# Fitting an antibody to a NifU C-terminal domain

The surface this antibody covers combines a helical face, rich in charged side chains, with the strands that run beside it. It belongs to the NIF system FeS cluster assembly NifU C-terminal domain-containing protein from a Cryomorphaceae bacterium.

Target sequence: MLVNSLHERIEKALDEVRPFLANDGGDVSFERIDGDTVEVKFHGSCVGCNVSDFTLKGGIETTVLKYAPEIKRVIAVKA

Starting antibody Fv: VH: QVQLQQSGTELVMPGASVKMSCKASGYTFTSYYMHWVKQRPGQGLEWIGSIRPYTLLTSHNEKFKGKATLTVDESSSTAYMQLSSLTSEDSAVYFCSRGISKRSPFDYWGQGTSVTVSS VL: DIVLTQSPAILSVSPGERVSFSCRASQNVDDHLHWYQQRTNESPRLIIKYAKVLQSGIPSRFSGSGSGTDFTLSINSVESEDIADYYCQQTYGDPLTFGGGTKLELK

In silico complex, binder last:
Amino acid sequence: MLVNSLHERIEKALDEVRPFLANDGGDVSFERIDGDTVEVKFHGSCVGCNVSDFTLKGGIETTVLKYAPEIKRVIAVKA
Amino acid sequence: QVQLQQSGTELVMPGASVKMSCKASGYTFTSYYMHWVKQRPGQGLEWIGSIRPYTLLTSHNEKFKGKATLTVDESSSTAYMQLSSLTSEDSAVYFCSRGISKRSPFDYWGQGTSVTVSS
Amino acid sequence: DIVLTQSPAILSVSPGERVSFSCRASQNVDDHLHWYQQRTNESPRLIIKYAKVLQSGIPSRFSGSGSGTDFTLSINSVESEDIADYYCQQTYGDPLTFGGGTKLELK
């Protein structure tokens, strides 16, 4: 898979969750791909910063794996 | 505080090129796309293109392919746009703005750079 | 290109009145429709994102609604500082496009 294609599919997945994050004053940026792991950064109000590991796995990670099944996990990096 | 500081007014001759800058501060430069927008006097807003500083990937409105070249200097947190082969149609105010993705809203804007192409 | 049609071109209201701005997209943009305010000689300022989410620092008198193709920006009690041009923008499809704008003025 081309690097641009994978990056574009990850961004599409993040765009699906962004309106939901925005309702709570938060946002998410793509940072990098490290092997089969996607690194993201959370931004905005502390409501977005309080996203649990369960929420990450249940929402963002599930959506990313839908568009990019070669990815194994999504992790948050500190701002 | 997030701030986008744009370079000053440009008075240029037809056929020349101009390169303007947008210096970012108050946030992680590589986490956000930089967008460029044109506004002619008394006219609305027109998206020119976008660049992601981390990957250097660009996206352009087809109308501006060949006209506008987008670059960044990550070390100075500065985005640049060069306009080539200037005509009177290029006389406008040009804004930079950021968005967390290409498909996100433009949440902070620079003050604008006025370009006037003499006749 | 996705065309955004804003109406009316000019809204004239008295202070304290409720005002609504219309933006219609030529095709579905889901909720990727955003609203900007531009005062004279200033840069645009994001006020509503994703059709209905108020941007941080924007007064609660502003609200947004709609999805798909029909969108509305409302100010429930207009103040003099709200005098500006208002633009909608879609970020659903390429190229990104803006509406033609609606000018808000006081009577």

Residues are numbered sequentially along each chain, not by an antibody scheme. All structures and outcomes here are computed, so they are plausible predictions that no measurement has confirmed.

## 1. Light-chain Y50F

Light-chain Y50, in CDR-L2, rests against target R18, P19 and A22, and Y50F removes only its hydroxyl. Predicted binding is reduced. The mutant has no reliable pose, so the contacts offer no explanation, although the hydroxyl may suit the polar surroundings of target R18. The starting design is kept.

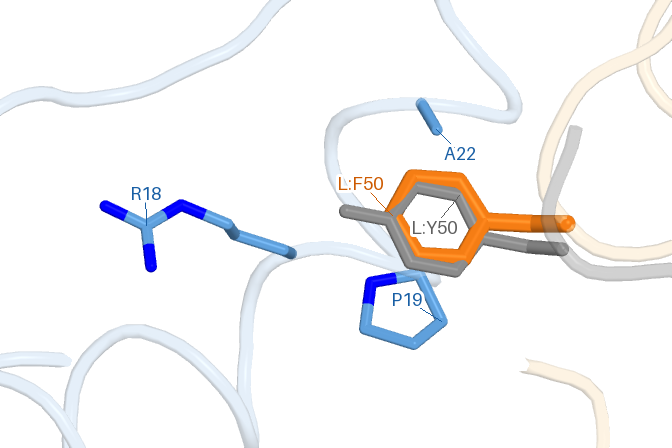
Light-chain Y50F beside target R18, P19 and A22, with the old side chain gray, the new one orange and the target residues blue. These views use one predicted model apiece and draw its polar contacts as dashes; the text follows the consensus of the predictions, so the two can differ.

## 2. Heavy-chain R52F and L57Y

Both edits put aromatic rings into CDR-H2. Heavy-chain R52 forms a salt bridge with target E11 and lies against target F30, hydrogen bonding to its backbone; heavy-chain L57 grazes target H7.

The pair is predicted to impair binding and is dropped. No dependable pose emerges. Losing the arginine's polar contacts may be costly in this background, but neither edit is tested alone.

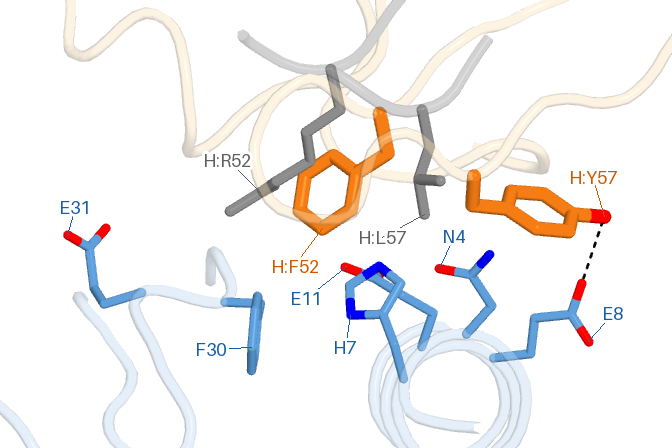
Heavy-chain R52F and L57Y near target H7, E8, E11 and F30.

## 3. Heavy-chain L57Y and light-chain D31A

Heavy-chain L57Y again replaces the leucine near target H7, while light-chain D31A trims a CDR-L1 aspartate lying against target P19. Predicted binding is greatly improved, and this mutant becomes the best design so far.

Heavy-chain Y57 hydrogen bonds to target E8, and light-chain A31 still touches the proline. Heavy-chain Y32, Y33 and K102 gain contacts with target H43, E11 and E8, respectively. Tyrosine offers a donor that leucine lacks, and alanine probably suits a nonpolar proline ring better than a carboxylate does. Either or both could be responsible.

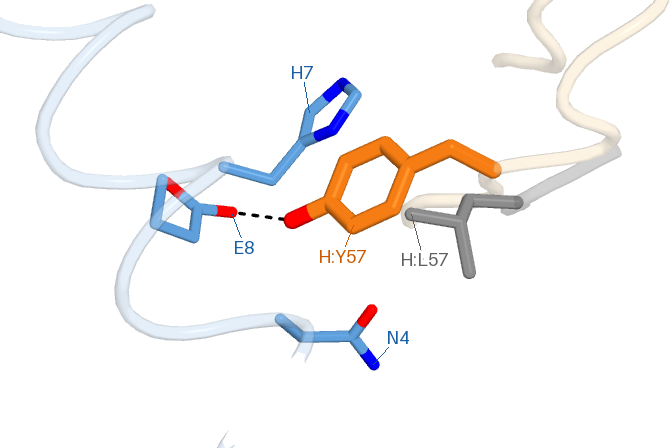
Heavy-chain L57Y beside target N4, H7 and E8.

## 4. Heavy-chain R52F and R103K, light-chain H32W

In the best design so far, heavy-chain R52 hydrogen bonds to the target F30 backbone, heavy-chain R103 in CDR-H3 forms a salt bridge with target E8, and light-chain H32 in CDR-L1 touches target P19. Replacing them with phenylalanine, lysine and tryptophan is predicted to improve binding, and all three edits carry forward.

Heavy-chain F52 settles against target H7 and F30, light-chain W32 spans target D15 and P19, and heavy-chain K103 only brushes target D15. Broader aromatic packing may outweigh the lost polar bonds. Heavy-chain F52 and Y57, unfavorable together in mutant 2, now coexist, suggesting that their value depends on the other residues present.

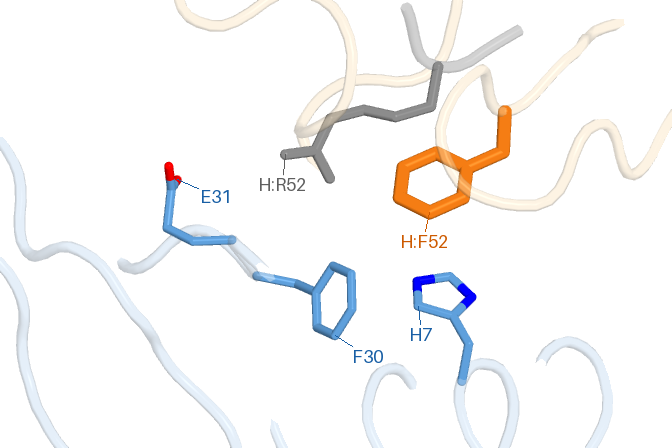
Heavy-chain R52F beside target H7, F30 and E31.

## 5. Heavy-chain F52R and light-chain W32Y

Heavy-chain F52R removes the ring against target H7 and F30, and light-chain W32Y shrinks the one covering target D15 and P19. Predicted binding is sharply reduced, so neither edit is kept.

The arginine regains its bonds to target E11 and the F30 backbone, and the tyrosine hydrogen bonds to the target D15 backbone. However, heavy-chain S31 and Y54 lose contacts with target F30. The new polar bonds apparently cannot repay these losses.

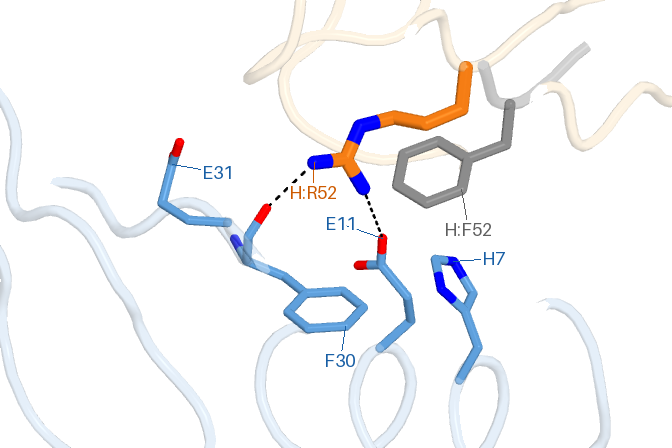
Heavy-chain F52R among target H7, E11, F30 and E31.

## 6. Heavy-chain T28S, Y33R and T55I

In CDR-H1, T28S shortens a residue at the fringe of target E31 and K41, and Y33R replaces a tyrosine that both packs against and hydrogen bonds to target E11. In CDR-H2, T55I enlarges a residue touching target N4 and H7.

Together they are predicted to impair binding severely and are discarded. Without a trustworthy pose, the cause is uncertain. Arginine complements glutamate in charge but may not reproduce the tyrosine's fit, and isoleucine may crowd the helix.

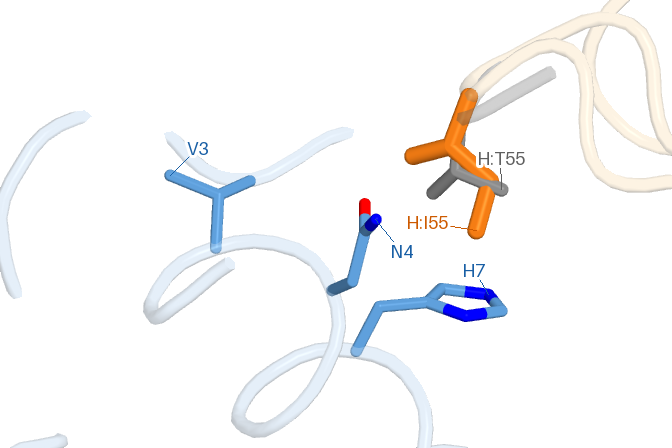
Heavy-chain T55I next to target V3, N4 and H7.

## 7. Heavy-chain F52R

Here heavy-chain F52R alone removes the ring lying on target H7 and F30. Predicted binding is greatly reduced, and phenylalanine stays.

The arginine hydrogen bonds to the target F30 backbone, but heavy-chain S31 loses its own bond there, and heavy-chain Y54 loses its bond to the target I33 backbone. This isolates a preference for phenylalanine in this background, probably because it packs well while letting neighboring residues reach the strand.

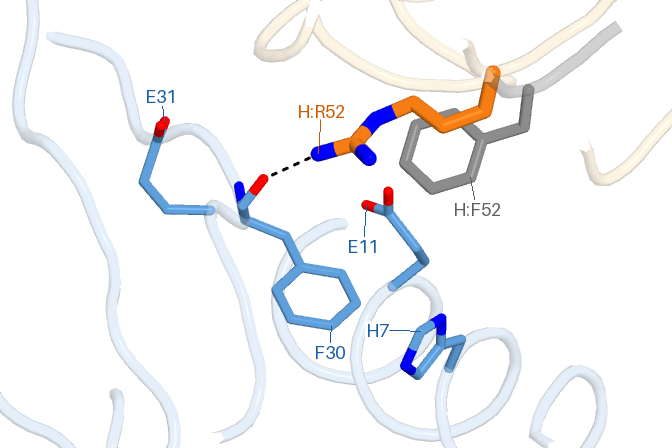
Heavy-chain F52R with target H7, E11, F30 and E31.

## 8. Heavy-chain S31G and light-chain K49E

Heavy-chain S31, in CDR-H1, hydrogen bonds to target E31 and the F30 backbone, and S31G deletes its side chain. Light-chain K49E reverses a framework charge at the edge of target A22.

The combination is predicted to impair binding strongly and is set aside. The mutant cannot be placed reliably. Loss of the serine hydroxyl is a plausible cause, though the charge reversal may contribute.

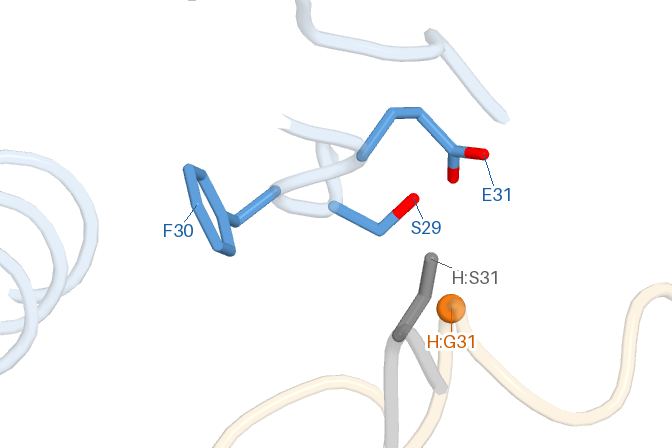
Heavy-chain S31G opposite target S29, F30 and E31.

## 9. Heavy-chain S104E and light-chain Y50A

Heavy-chain S104E adds an acid where CDR-H3 skims target D15 and R18, and light-chain Y50A removes the ring covering target P19 and A22. Predicted binding is much reduced, and both edits are rejected.

No convincing pose is found. Glutamate might repel target D15, and alanine would leave the small nonpolar patch uncovered.

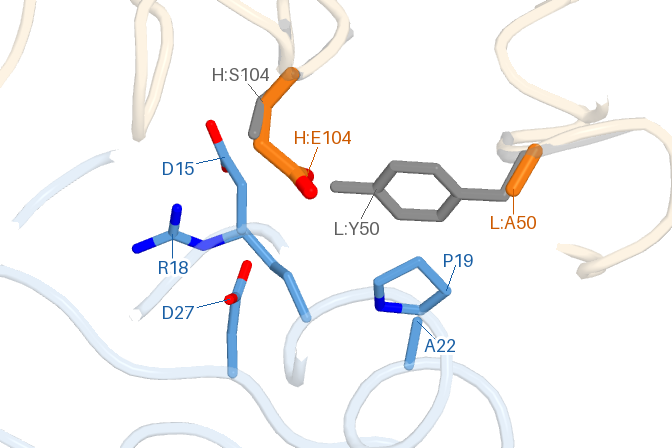
Light-chain Y50A and heavy-chain S104E, laid onto the earlier design's pose, near target D15, R18, P19 and A22.

## 10. Light-chain V53N

Light-chain V53, in CDR-L2, touches target A22, and V53N makes it polar. The edit is predicted to impair binding, so valine remains.

Asparagine keeps that contact and adds a hydrogen bond to target N23, but heavy-chain S101 and K102 lose hydrogen bonds to target R18 and E11, respectively. A gain at the rim seems to cost more at the center.

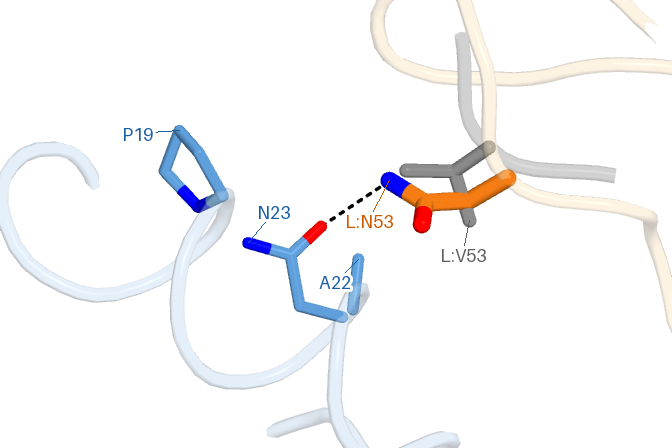
Light-chain V53N beside target P19, A22 and N23.

## 11. Light-chain D30Q

Light-chain D30Q neutralizes a CDR-L1 residue with no lasting target contact. Predicted binding is essentially unchanged, and the edit is not adopted. Glutamine also fails to engage the target, which probably explains the indifference.

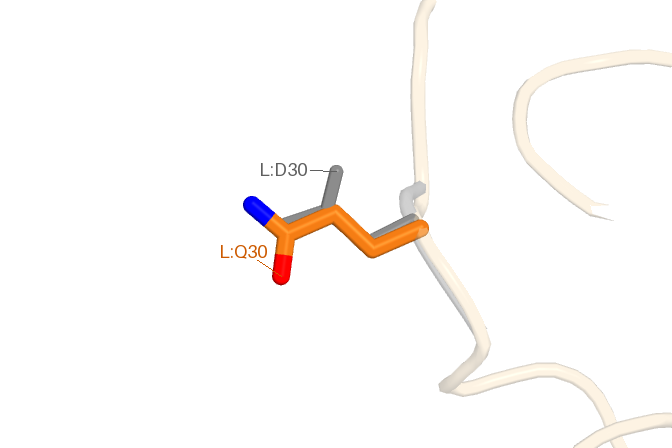
Light-chain D30Q, with no target residue close enough to draw.

## 12. Heavy-chain S101R

Heavy-chain S101, in CDR-H3, sits against target E11 and hydrogen bonds to target D15 and R18. S101R puts a long, positive side chain there. Predicted binding is greatly reduced, and serine is retained.

Arginine forms salt bridges with target E11 and D15 but approaches the like charge of target R18. The pose shifts, and heavy-chain S31 and Y54 lose contacts with target F30. The site probably lacks room for arginine, however attractive its acids look.

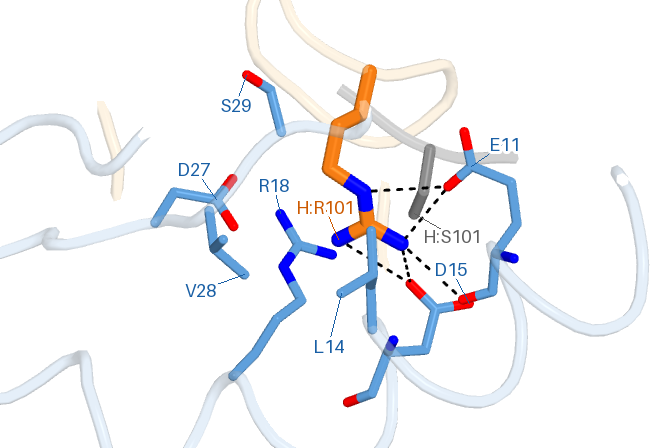
Heavy-chain S101R among target E11, L14, D15, R18 and S29.

## 13. Heavy-chain S31H and Y57S, light-chain V53T

Heavy-chain S31H enlarges the serine bonded to target F30 and E31, heavy-chain Y57S removes a ring now only grazing target E8, and light-chain V53T brings a hydroxyl to the contact with target A22.

This mutant is predicted to impair binding severely and is not kept. Its pose is uncertain and the edits cannot be separated, though histidine may fit poorly against the strand.

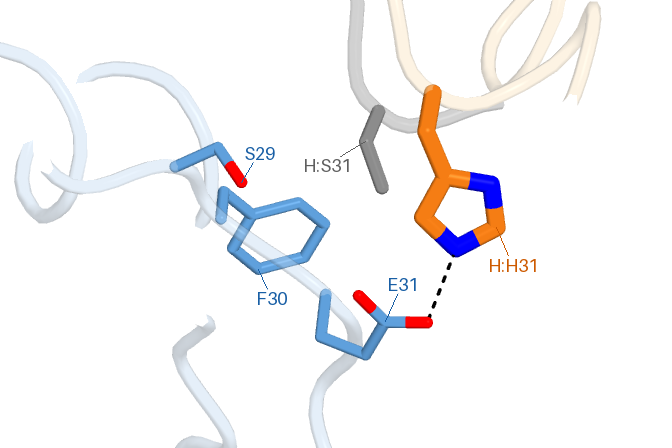
Heavy-chain S31H facing target S29, F30 and E31.

## 14. Heavy-chain G99S

Heavy-chain G99S adds a small side chain at a CDR-H3 position that makes no persistent target contact. Predicted binding is improved, making this the best design so far.

The serine does not engage the target either, but heavy-chain Y57 now reaches target N4 and light-chain Y50 meets target R18. Direct contacts do not explain the gain; replacing flexible glycine may steady the loop.

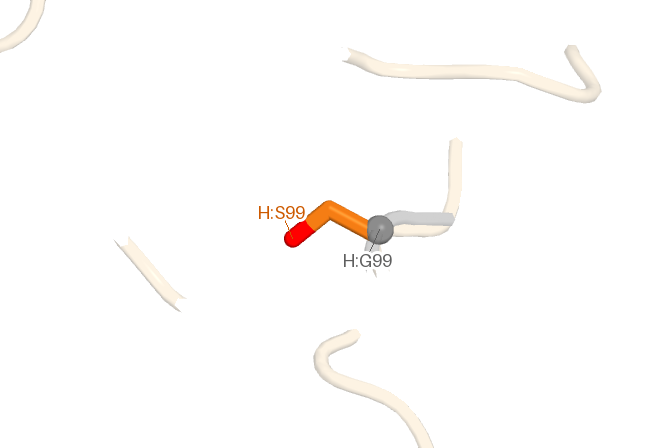
Heavy-chain G99S, with no target residue near enough to show.

## 15. Heavy-chain S31I

Heavy-chain S31I puts a branched hydrocarbon in place of the serine bonded to target E31 and the F30 backbone. Predicted binding is sharply reduced, and the edit is dropped.

Isoleucine touches the same residues but loses the hydrogen bonds. This single edit suggests that the position needs a small hydroxyl side chain, consistent with mutants 8 and 13.

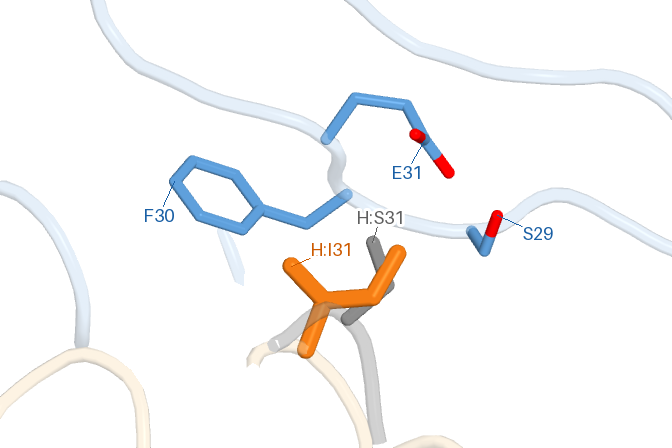
Heavy-chain S31I against target S29, F30 and E31.

## 16. Heavy-chain S101R and S104G

Heavy-chain S101R again replaces the serine contacting target E11, D15 and R18, while S104G removes a nearby side chain that skims the latter two. The pair is predicted to impair binding greatly and is discarded.

Arginine forms salt bridges with target E11, D15 and D27, yet still lies near target R18, and the pose shifts again at the expense of contacts with target F30. Any freedom that glycine provides appears insufficient.

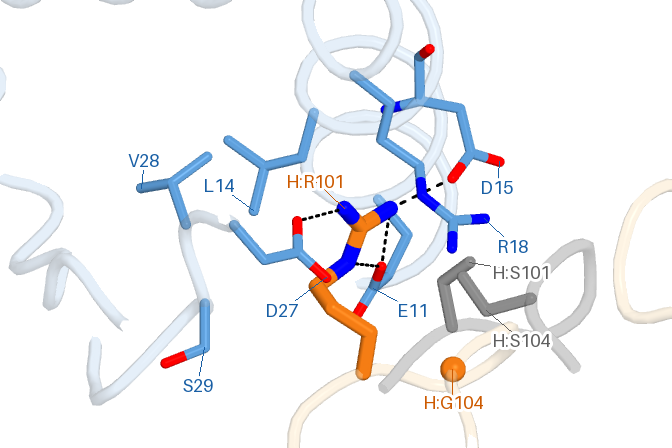
Heavy-chain S101R and S104G near target E11, D15, R18 and D27.

## What this target wants from a binder

The best design overall is mutant 14, carrying heavy-chain R52F, L57Y, G99S and R103K with light-chain D31A and H32W. Its interface is modelled with confidence, and predicted binding is greatly improved over the start.

Final sequence: VH: QVQLQQSGTELVMPGASVKMSCKASGYTFTSYYMHWVKQRPGQGLEWIGSIFPYTLYTSHNEKFKGKATLTVDESSSTAYMQLSSLTSEDSAVYFCSRSISKKSPFDYWGQGTSVTVSS VL: DIVLTQSPAILSVSPGERVSFSCRASQNVDAWLHWYQQRTNESPRLIIKYAKVLQSGIPSRFSGSGSGTDFTLSINSVESEDIADYYCQQTYGDPLTFGGGTKLELK

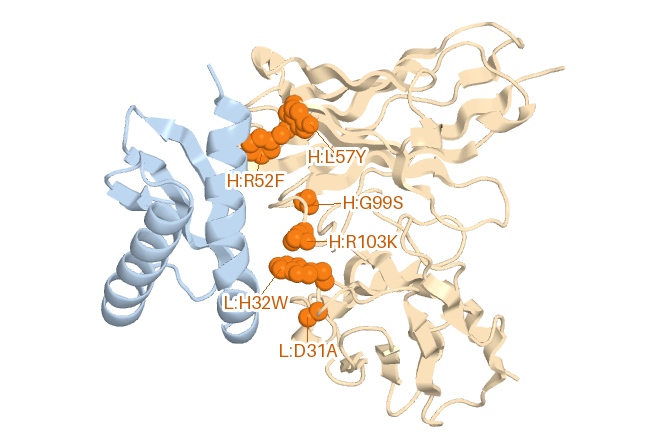
The whole final complex, with the target pale blue, the binder pale orange and side chains that differ from the start as orange spheres.

The predictions favor small hydrogen bonding residues at close contacts: serine at heavy-chain 31 for target F30 and E31, and at heavy-chain 101 for target D15 and R18. Serine is also preferred to glycine at heavy-chain 99, probably indirectly.

Around these, they favor aromatic and nonpolar side chains. Single edits support heavy-chain F52 against target H7 and F30, light-chain Y50 against target R18 and A22, and light-chain V53 against target A22. Heavy-chain Y33, T55 and Y57 along the helix, and light-chain A31 and W32, are supported only by combined edits. Heavy-chain Y54 and I100 cover the strands but are untested.

The predictions disfavor removing the hydroxyl at heavy-chain 31 or light-chain 50, placing arginine at heavy-chain 101, and restoring it at heavy-chain 52. On this charged surface, a new salt bridge or hydrogen bond is predicted to be a poor trade when it displaces established contacts.